# Minibinder mutations against an Acidobacteriaceae polysaccharide deacetylase

The target was a polysaccharide deacetylase from Acidobacteriaceae.

Target sequence: MRCWAVVLLGFICLGAASGQQMAITFDDLPAHGSLPPHETRLQVAESILKTLEAEKMPPVYGFINAVGVSSTPKEEVVLKAWRAAGQPLGNHTWSHPSLEAVSAGAFEQEIAKNEPMLKKYMDGQDWHWFRYPFLYEGETLEKRRAVRGWLAGHGYRIAEVNMDFGDYLWNDPYARCSAKGDKAAITRLHDSYLATADEYVGVFRKASAMVYGRDVKYILLMHIGAFDARMLPELLALYRARGFSFISLEEAEKDPAYADDPDIGVRGGGAQVELMMAKKKLRFPANHKPDKELEKMCR

Starting binder: MTKKDQKLLSDVQKLQGKLDNELYDLRESGASKKDLKKALKKFKKKLKKIFKKNGVDDKGEFNYYFWELKQMVNESIKKMK

Modelled complex:
């Protein structure tokens, strides 16, 4: 509105507002959550990829687990599709262990074991982005430093998270409700998914302001789940309506916030700003996930 | 997908739904982590029967679906407080 006074004298100019920026990322390729009847892992991935193409999204990292792969190529079809669409891959460990359940050394072996699959599909492109399973970075400072030291020594950067509404919580209820043909329950899933995503925009923007005094370049954690695939077009529209534009992971990680290492051991992990708030003894903003309600649906 | 593949997927999806409900019932009844892991052993046997019933003798494919059952149990253990 800064130019409207000029139009009262013959000219109006609408000032452009600076928008918040977000990278989108997907964890647990090739598979996350239960499937609705007759839906395949490849169909979930293709639906996500179709949305990414239609929305002209910048590159979207898929973080992979190569666990349980047989010698047959058909278990790799999701990775093939992701790469055929030009989307990059990163490391999510071989079998998705909790760092709280294994030694740092065993966890590092899990990262290394995943590398042949990444080398195969990235075809000489850099795949050295790492996402911690569960966002668990170690319950002790010793574990945290050991794994981060190993990552740095092997050329990895950590793919941080600073937007997380718990999207994975909807995938199993969606599969159950679909199996029952309960359309009213699926409408409730749809509405609560979008309402929760919208609440967490406010939660993370407040947290960002508390720690950094500004919007960071946000990084959204999603999972390769059937309901995530269904909801992705409306989720992206919601973020655009809230003033977000989309950027690559590499661009988001240029934000100085991601050079900060909280350097604390905490049980359960969290988003980067959550860990920074824990370090600073700041209270993370009030928030609600409908996890109990979702767990009861269509049983 | 072949008709054989479609039948196997359907049977596995039904088994996964049964495990999901059993894990939920166990958590609601105050069961231990050991009880949830016992359910995994029971469902591994059921998965073997499904593979045999469908005439599928592919160890890689079996290990993949068993890994999915393990992830369901691990996620259920996380929900225990």
């Amino acid at each position: 509105m800064r130019c409207w006074a000029v139009v009262l004298l013959g000219f109006i100019c609408l000032g452009a507002a600076s928008g918040q920026q977000m990278a989108i990322t997907f964890d647990d390729l090739p598979a996350h959550g239960s499937l609705p009847p007759h839906e395949t892992r490849l169909q979930v991935a293709e639906s996500i990829l179709k949305t990414l193409e239609a929305e002209k999204m910048p590159p979207v990292y898929g973080f992979i687990n190569a666990v349980g792969v047989s010698s047959t190529p058909k278990e790799e079809v999701v990775l093939k599709a992701w790469r055929a669409a030009g989307q990059p891959l990163g490391n999510h460990t071989w079998s998705h262990p909790s760092l709280e359940a294994v030694s740092a050394g065993a966890f590092e072996q899990e990262i290394a074991k995943n590398e042949p699959m990444l080398k195969k599909y990235m075809d000489g492109q850099d795949w050295h982005w790492f996402r911690y399973p569960f966002l668990y970075e170690g319950e002790t400072l010793e574990k945290r430093r050991a794994v981060r030291g190993w990552l740095a020594g092997h050329g990895y950067r950590i793919a941080e998270v600073n937007m997380d509404f718990g999207d994975y919580l909807w995938n199993d209820p969606y599969a159950r409700c679909s199996a029952k043909g309960d359309k009213a329950a699926i409408t409730r899933l749809h509405d609560s998914y979008l309402a929760t995503a919208d609440e967490y925009v406010g939660v993370f923007r407040k947290a960002s302001a508390m720690v950094y005094g500004r919007d960071v370049k946000y990084i959204l954690l999603m999972h390769i789940g059937a309901f995530d695939a269904r909801m992705l077009p409306e989720l992206l529209a919601l973020y655009r309506a809230r003033g977000f534009s989309f950027i690559s992971l590499e661009e988001a990680e240029k934000d100085p916030a991601y050079a900060d290492d909280p350097d604390i051991g905490v049980r359960g992990g969290g988003a980067q700003v959550e860990l920074m708030m824990a370090k600073k003894k700041l209270r993370f903003p009030a928030n609600h996930k409908p996890d109990k309600e979702l767990e009861k649906m269509c049983r | 997908m072949t008709k054989k593949d479609q039948k196997l997927l359907s049977d596995v999806q039904k088994l996964q739904g049964k495990l999901d409900n059993e894990l939920y019932d166990l958590r609601e009844s105050g069961a231990s982590k050991k009880d949830l892991k016992k359910a995994l052993k029971k469902f591994k046997k059921k998965l073997k029967k499904i593979f045999k019933k469908n005439g599928v003798d592919d160890k890689g494919e079996f290990n993949y679906y068993f890994w999915e059952l393990k992830q369901m149990v691990n996620e259920s253990i996380k929900k225990m407080k």

All structures and binding outcomes here were computed, and none was measured in an experiment.

## p.Glu68Arg

The first candidate reversed the charge of Glu68, on binder helix 3, which formed a salt bridge with target Arg41. Predicted binding was essentially unchanged, and the starting design remained the running best. Arg68 put a positive charge beside target Arg41, while binder Tyr64 gained a hydrogen bond to target Glu75 that may have offset the cost.

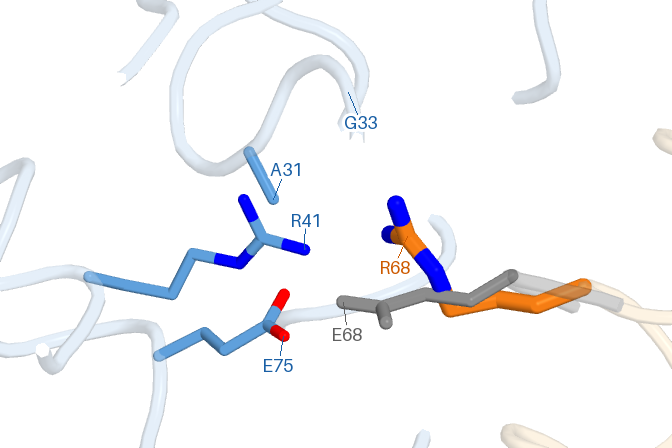
Binder p.Glu68Arg, old side chain in gray and new in orange, with target Ala31, Gly33, Arg41 and Glu75 in blue. Dashes in these pictures mark polar contacts in a single prediction; the text counts only contacts that most of the models share.

## p.Asn21Asp/p.Lys79Arg

Asn21, on binder helix 1, hydrogen-bonded to target Arg299, and Lys79, on helix 3, lay against target Glu295 in a salt bridge. Mutating both was predicted to improve binding, making this the running best. Asp21 formed a salt bridge with target Arg299 and Arg79 kept the one to Glu295, although binder Asp20 lost a backbone hydrogen bond to Arg299. The added charge pair was a plausible cause, but neither mutation was tested alone.

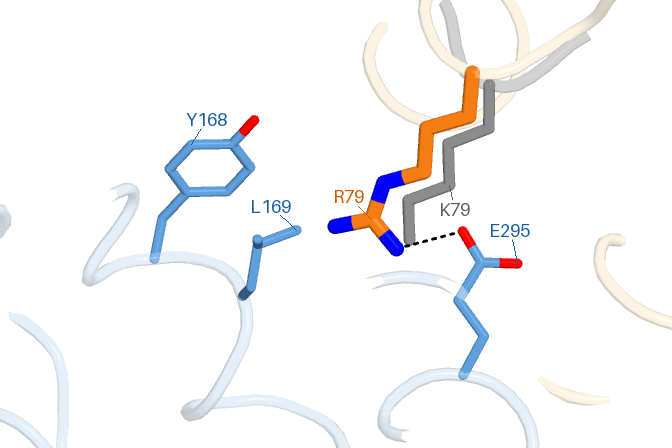
Binder p.Lys79Arg with target Tyr168, Leu169 and Glu295.

## p.Gln13Met/p.Asp20Asn/p.Glu75Gly

Binder Asp20 formed salt bridges with target Arg176 and Arg299, close to the like-charged Asp172. Binder Gln13 only grazed target Leu35, Pro36 and Glu39, as binder Glu75 did target Phe134 and Tyr168. This candidate scored far below the running best and was dropped. It could not be placed reliably on the target. Neutralizing Asp20 or loosening helix 3 with glycine could each have contributed.

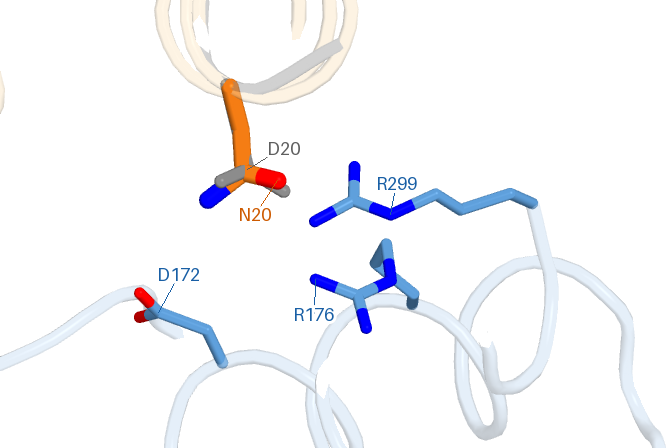
Binder p.Asp20Asn, overlaid on the earlier design's pose, with target Asp172, Arg176 and Arg299.

## p.Tyr64Phe

This mutation removed the hydroxyl from binder Tyr64, which rested against target Gly68, Thr72 and Glu75. The change was computed to be favorable and was carried forward. Phe64 contacted target Ala31, Gly68 and Glu75, and binder Glu61 gained packing against target Lys74. The less polar ring may have settled more easily beside the target's alanine and glycine.

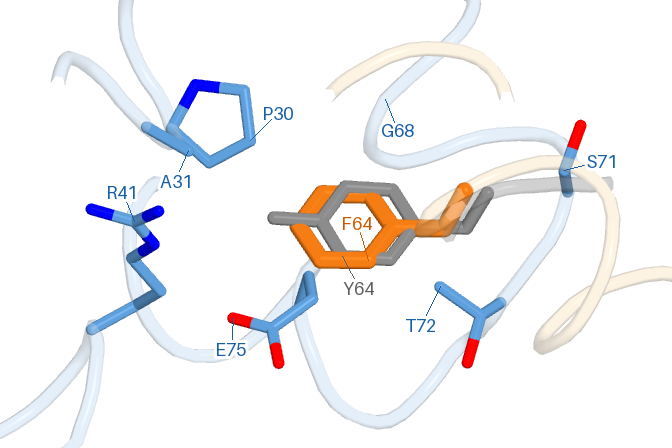
Binder p.Tyr64Phe with target residues including Ala31, Gly68, Thr72 and Glu75.

## p.Gln6Arg/p.Ile77Val/p.Lys78Tyr

Binder Gln6 and Ile77 had no lasting contact with the target, whereas Lys78, late in helix 3, leaned on target Phe134. Predicted binding was stronger, and all three mutations entered the running best. Tyr78 met both Phe134 and Tyr136 of the target, and binder Lys81 gained packing and a hydrogen bond with that Tyr136. Arg6 and Val77 still made no steady contact, so aromatic packing seemed the likeliest explanation, though it was not isolated.

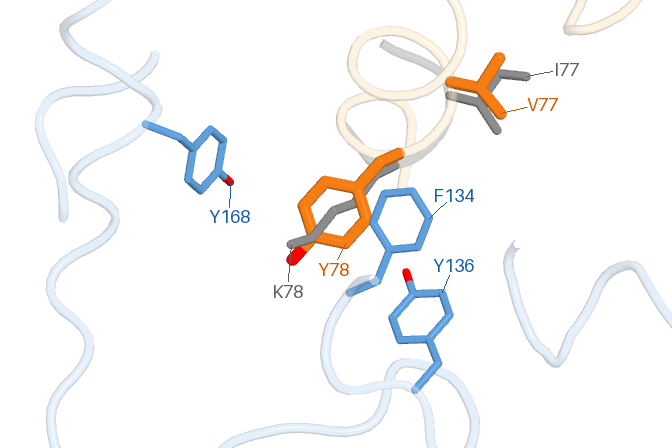
Binder p.Ile77Val/p.Lys78Tyr with target Phe134, Tyr136 and Tyr168.

## p.Asp5Trp

Early in binder helix 1, Asp5 formed a salt bridge with target Lys74. Tryptophan there was predicted to impair binding and was not kept. Its ring lay against the lysine, but binder Glu61 also lost its bridge to that residue, and binder Gln13 lost a hydrogen bond to the backbone of target Glu39. Packing apparently could not replace charge pairing here.

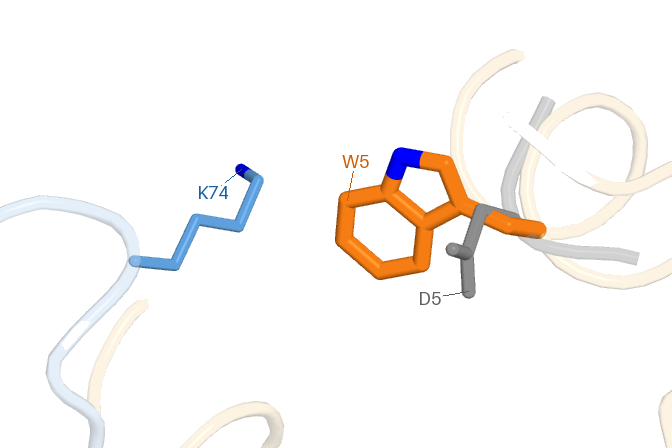
Binder p.Asp5Trp with target Lys74, the old binder overlaid on the new pose.

## p.Gln71Ile/p.Glu75Met

On binder helix 3, Gln71 touched target His96 and Glu75 touched target Tyr168. With both made hydrophobic, the candidate scored about level with the running best, which stayed in place. Ile71 and Met75 preserved those contacts and Met75 also reached target Phe134. Binder Lys81, however, lost its salt bridge to target Glu100 and its packing against Tyr136, perhaps cancelling any gain.

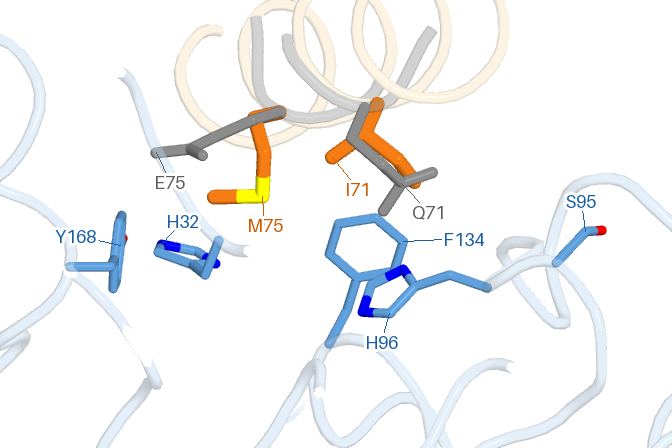
Binder p.Gln71Ile/p.Glu75Met with target residues including His96, Phe134 and Tyr168.

## p.Asp5Glu/p.Phe64Tyr/p.Ser76Gln

Binder Asp5 paired with target Lys74, binder Phe64 sat against target Gly68 and Glu75, and binder Ser76 had no steady partner. The combination was computed to be unfavorable and was set aside. Glu5 kept the salt bridge, Tyr64 regained target Thr72, and Gln76 remained unengaged. These contacts did not explain the decline, although a penalty for restoring the hydroxyl would agree with p.Tyr64Phe.

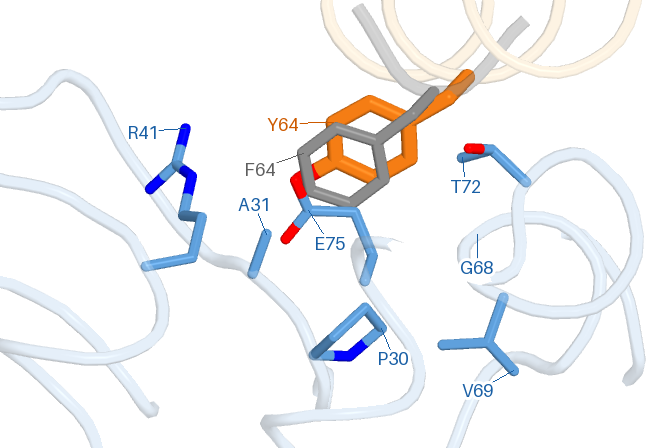
Binder p.Phe64Tyr with target residues including Gly68, Thr72 and Glu75.

## p.Tyr24Gln/p.Arg27His/p.Tyr78Thr

On binder helix 1, Tyr24 lay across target Glu295 and Arg299, while Arg27 formed a salt bridge with the former and sat near the latter. Binder Tyr78 contacted target Phe134 and Tyr136. Predicted binding was much weaker, so the running best stood. Gln24 and Thr78 kept their neighbors, but His27 disengaged, and binder Lys81 lost its polar links to target Glu100 and Tyr136. Smaller contact surfaces and lost charge pairs probably both mattered.

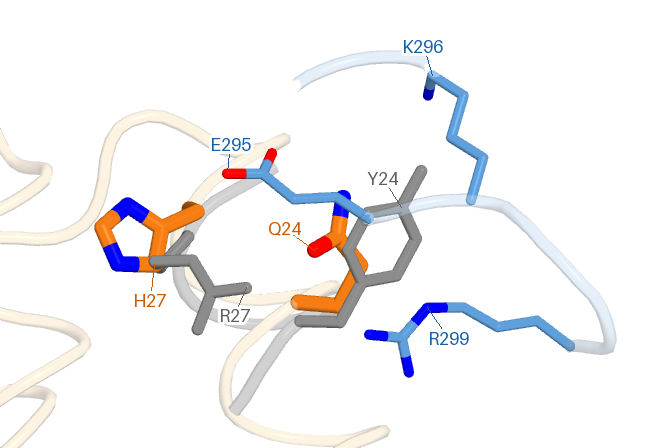
Binder p.Tyr24Gln/p.Arg27His with target Glu295, Lys296 and Arg299.

## p.Asp21Ile

Isoleucine replaced binder Asp21, a salt-bridge partner of target Arg299. This single mutation was predicted to diminish binding sharply and was discarded. Ile21 scarcely reached the arginine, and more distant links also vanished, from binder Gln13 to target Glu39 and from binder Lys81 to target Glu100 and Tyr136. Together with the earlier asparagine, this suggested that the position needed a polar partner for the arginine, preferably an acid.

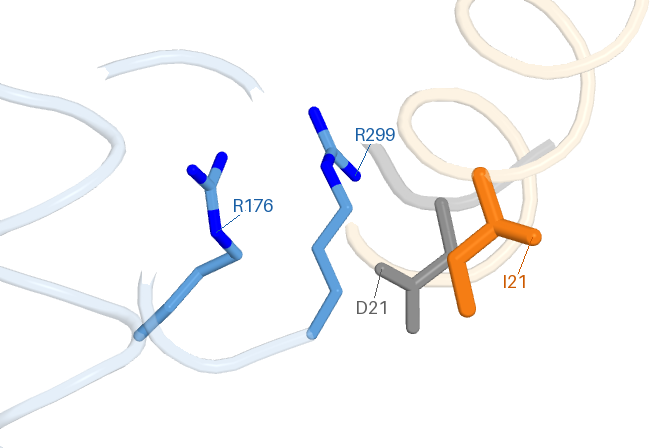
Binder p.Asp21Ile with target Arg176 and Arg299.

## p.Asp20Tyr/p.Arg27Asn/p.Lys81Ile

Each replaced binder residue was charge-paired: Asp20 with target Arg176 and Arg299, Arg27 with target Glu295, and the terminal Lys81 with target Glu100. Lys81 also engaged target Tyr136 and lay near Arg267. The candidate was computed to be highly unfavorable and was not retained. No dependable bound arrangement emerged. Removing so much charge pairing was the likely cause, with each mutation's share unresolved.

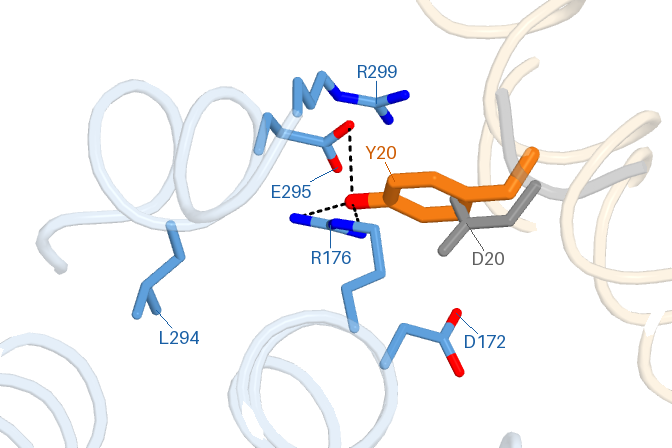
Binder p.Asp20Tyr with target residues including Asp172, Arg176 and Arg299.

## p.Leu9Tyr/p.Arg27Leu

On binder helix 1, Leu9 brushed target Glu39 and Thr40, and Arg27 paired with target Glu295. The double mutant scored below the running best and was dropped. Tyr9 contacted target Leu35 and hydrogen-bonded to the Glu39 backbone, while binder Gln13 switched its hydrogen bond from that backbone to Leu35's. Leu27 made no steady contact, and the lost salt bridge may have outweighed the tyrosine's additions.

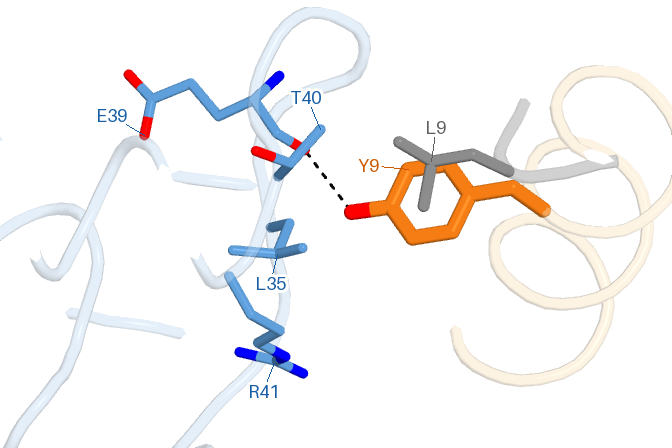
Binder p.Leu9Tyr with target Leu35, Glu39, Thr40 and Arg41.

## p.Tyr24Glu/p.Glu68Arg

Binder Tyr24 rested on target Glu295 and Arg299, and binder Glu68 paired with target Arg41. These mutations were predicted to impair binding severely, and neither was kept. Binder Glu24 and Glu28 gained salt bridges to target Lys296, but Glu24 also sat against the like-charged Glu295. Arg68 hydrogen-bonded to the target backbone at Ala31 and Gly33, close to the positive Arg41. Because p.Glu68Arg alone had been neutral, albeit in the starting design, trading the ring at 24 for an acid was the likelier cause.

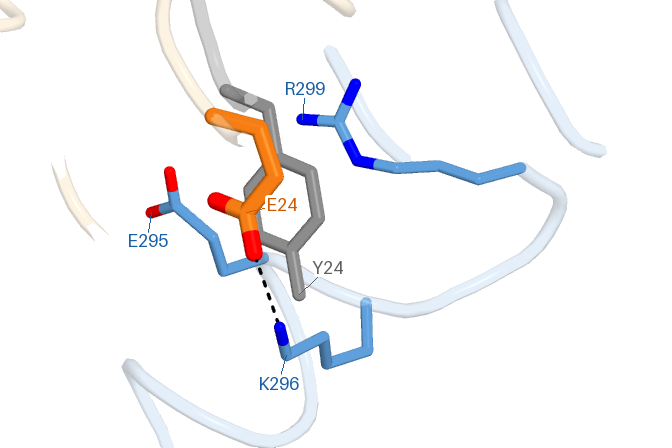
Binder p.Tyr24Glu with target Glu295, Lys296 and Arg299.

## p.Asp20Ala

Alanine removed the carboxylate of binder Asp20, which bridged target Arg176 and Arg299 near Asp172. Predicted binding was far weaker, leaving the running best unchanged. Ala20 made only glancing contact with target Arg299, and binder Gln13 and Lys81 also lost interactions. The salt bridges appeared to be worth much more than relief from the neighboring acid.

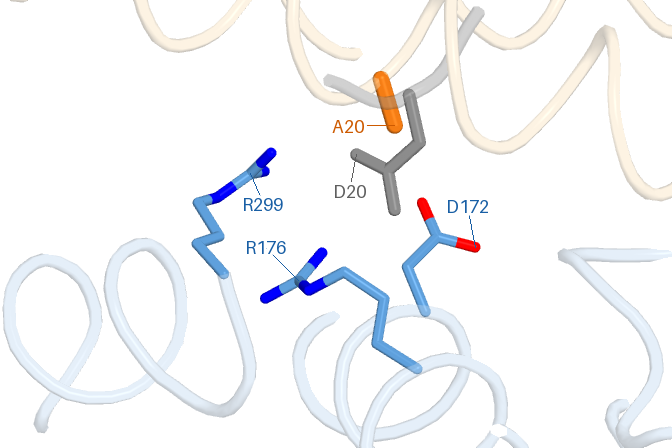
Binder p.Asp20Ala with target Asp172, Arg176 and Arg299.

## p.Gln6Arg/p.Asn21Asp/p.Tyr64Phe/p.Ile77Val/p.Lys78Tyr/p.Lys79Arg

The best design overall carried these six mutations. It scored far above the starting binder, and its interface was predicted with confidence.

Final binder: MTKKDRKLLSDVQKLQGKLDDELYDLRESGASKKDLKKALKKFKKKLKKIFKKNGVDDKGEFNFYFWELKQMVNESVYRMK

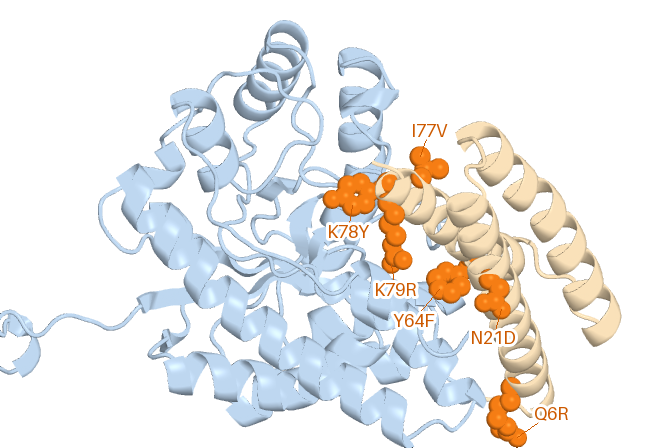
The final complex, with the target pale blue, the binder pale orange and side chains differing from the start as orange spheres.

## What the predictions favored

The predictions most clearly favored acids at binder positions 20 and 21, facing the target's Arg176 and Arg299 patch. Combined mutations also supported an aromatic ring at 24 and a positive side chain at 27 beside target Glu295, which binder Arg79 engaged as well. Elsewhere, the preferred binder had an acid at 5 for target Lys74, phenylalanine at 64 against target Gly68, and tyrosine at 78 against target Phe134 and Tyr136, with binder Lys81 reaching target Glu100.

Binder positions 68, 71 and 75 appeared more tolerant, though changes there brought no predicted gain. The changes to avoid were nonpolar replacements for the acids at 5, 20 and 21 and, less certainly, an acid at 24 or the loss of Arg27.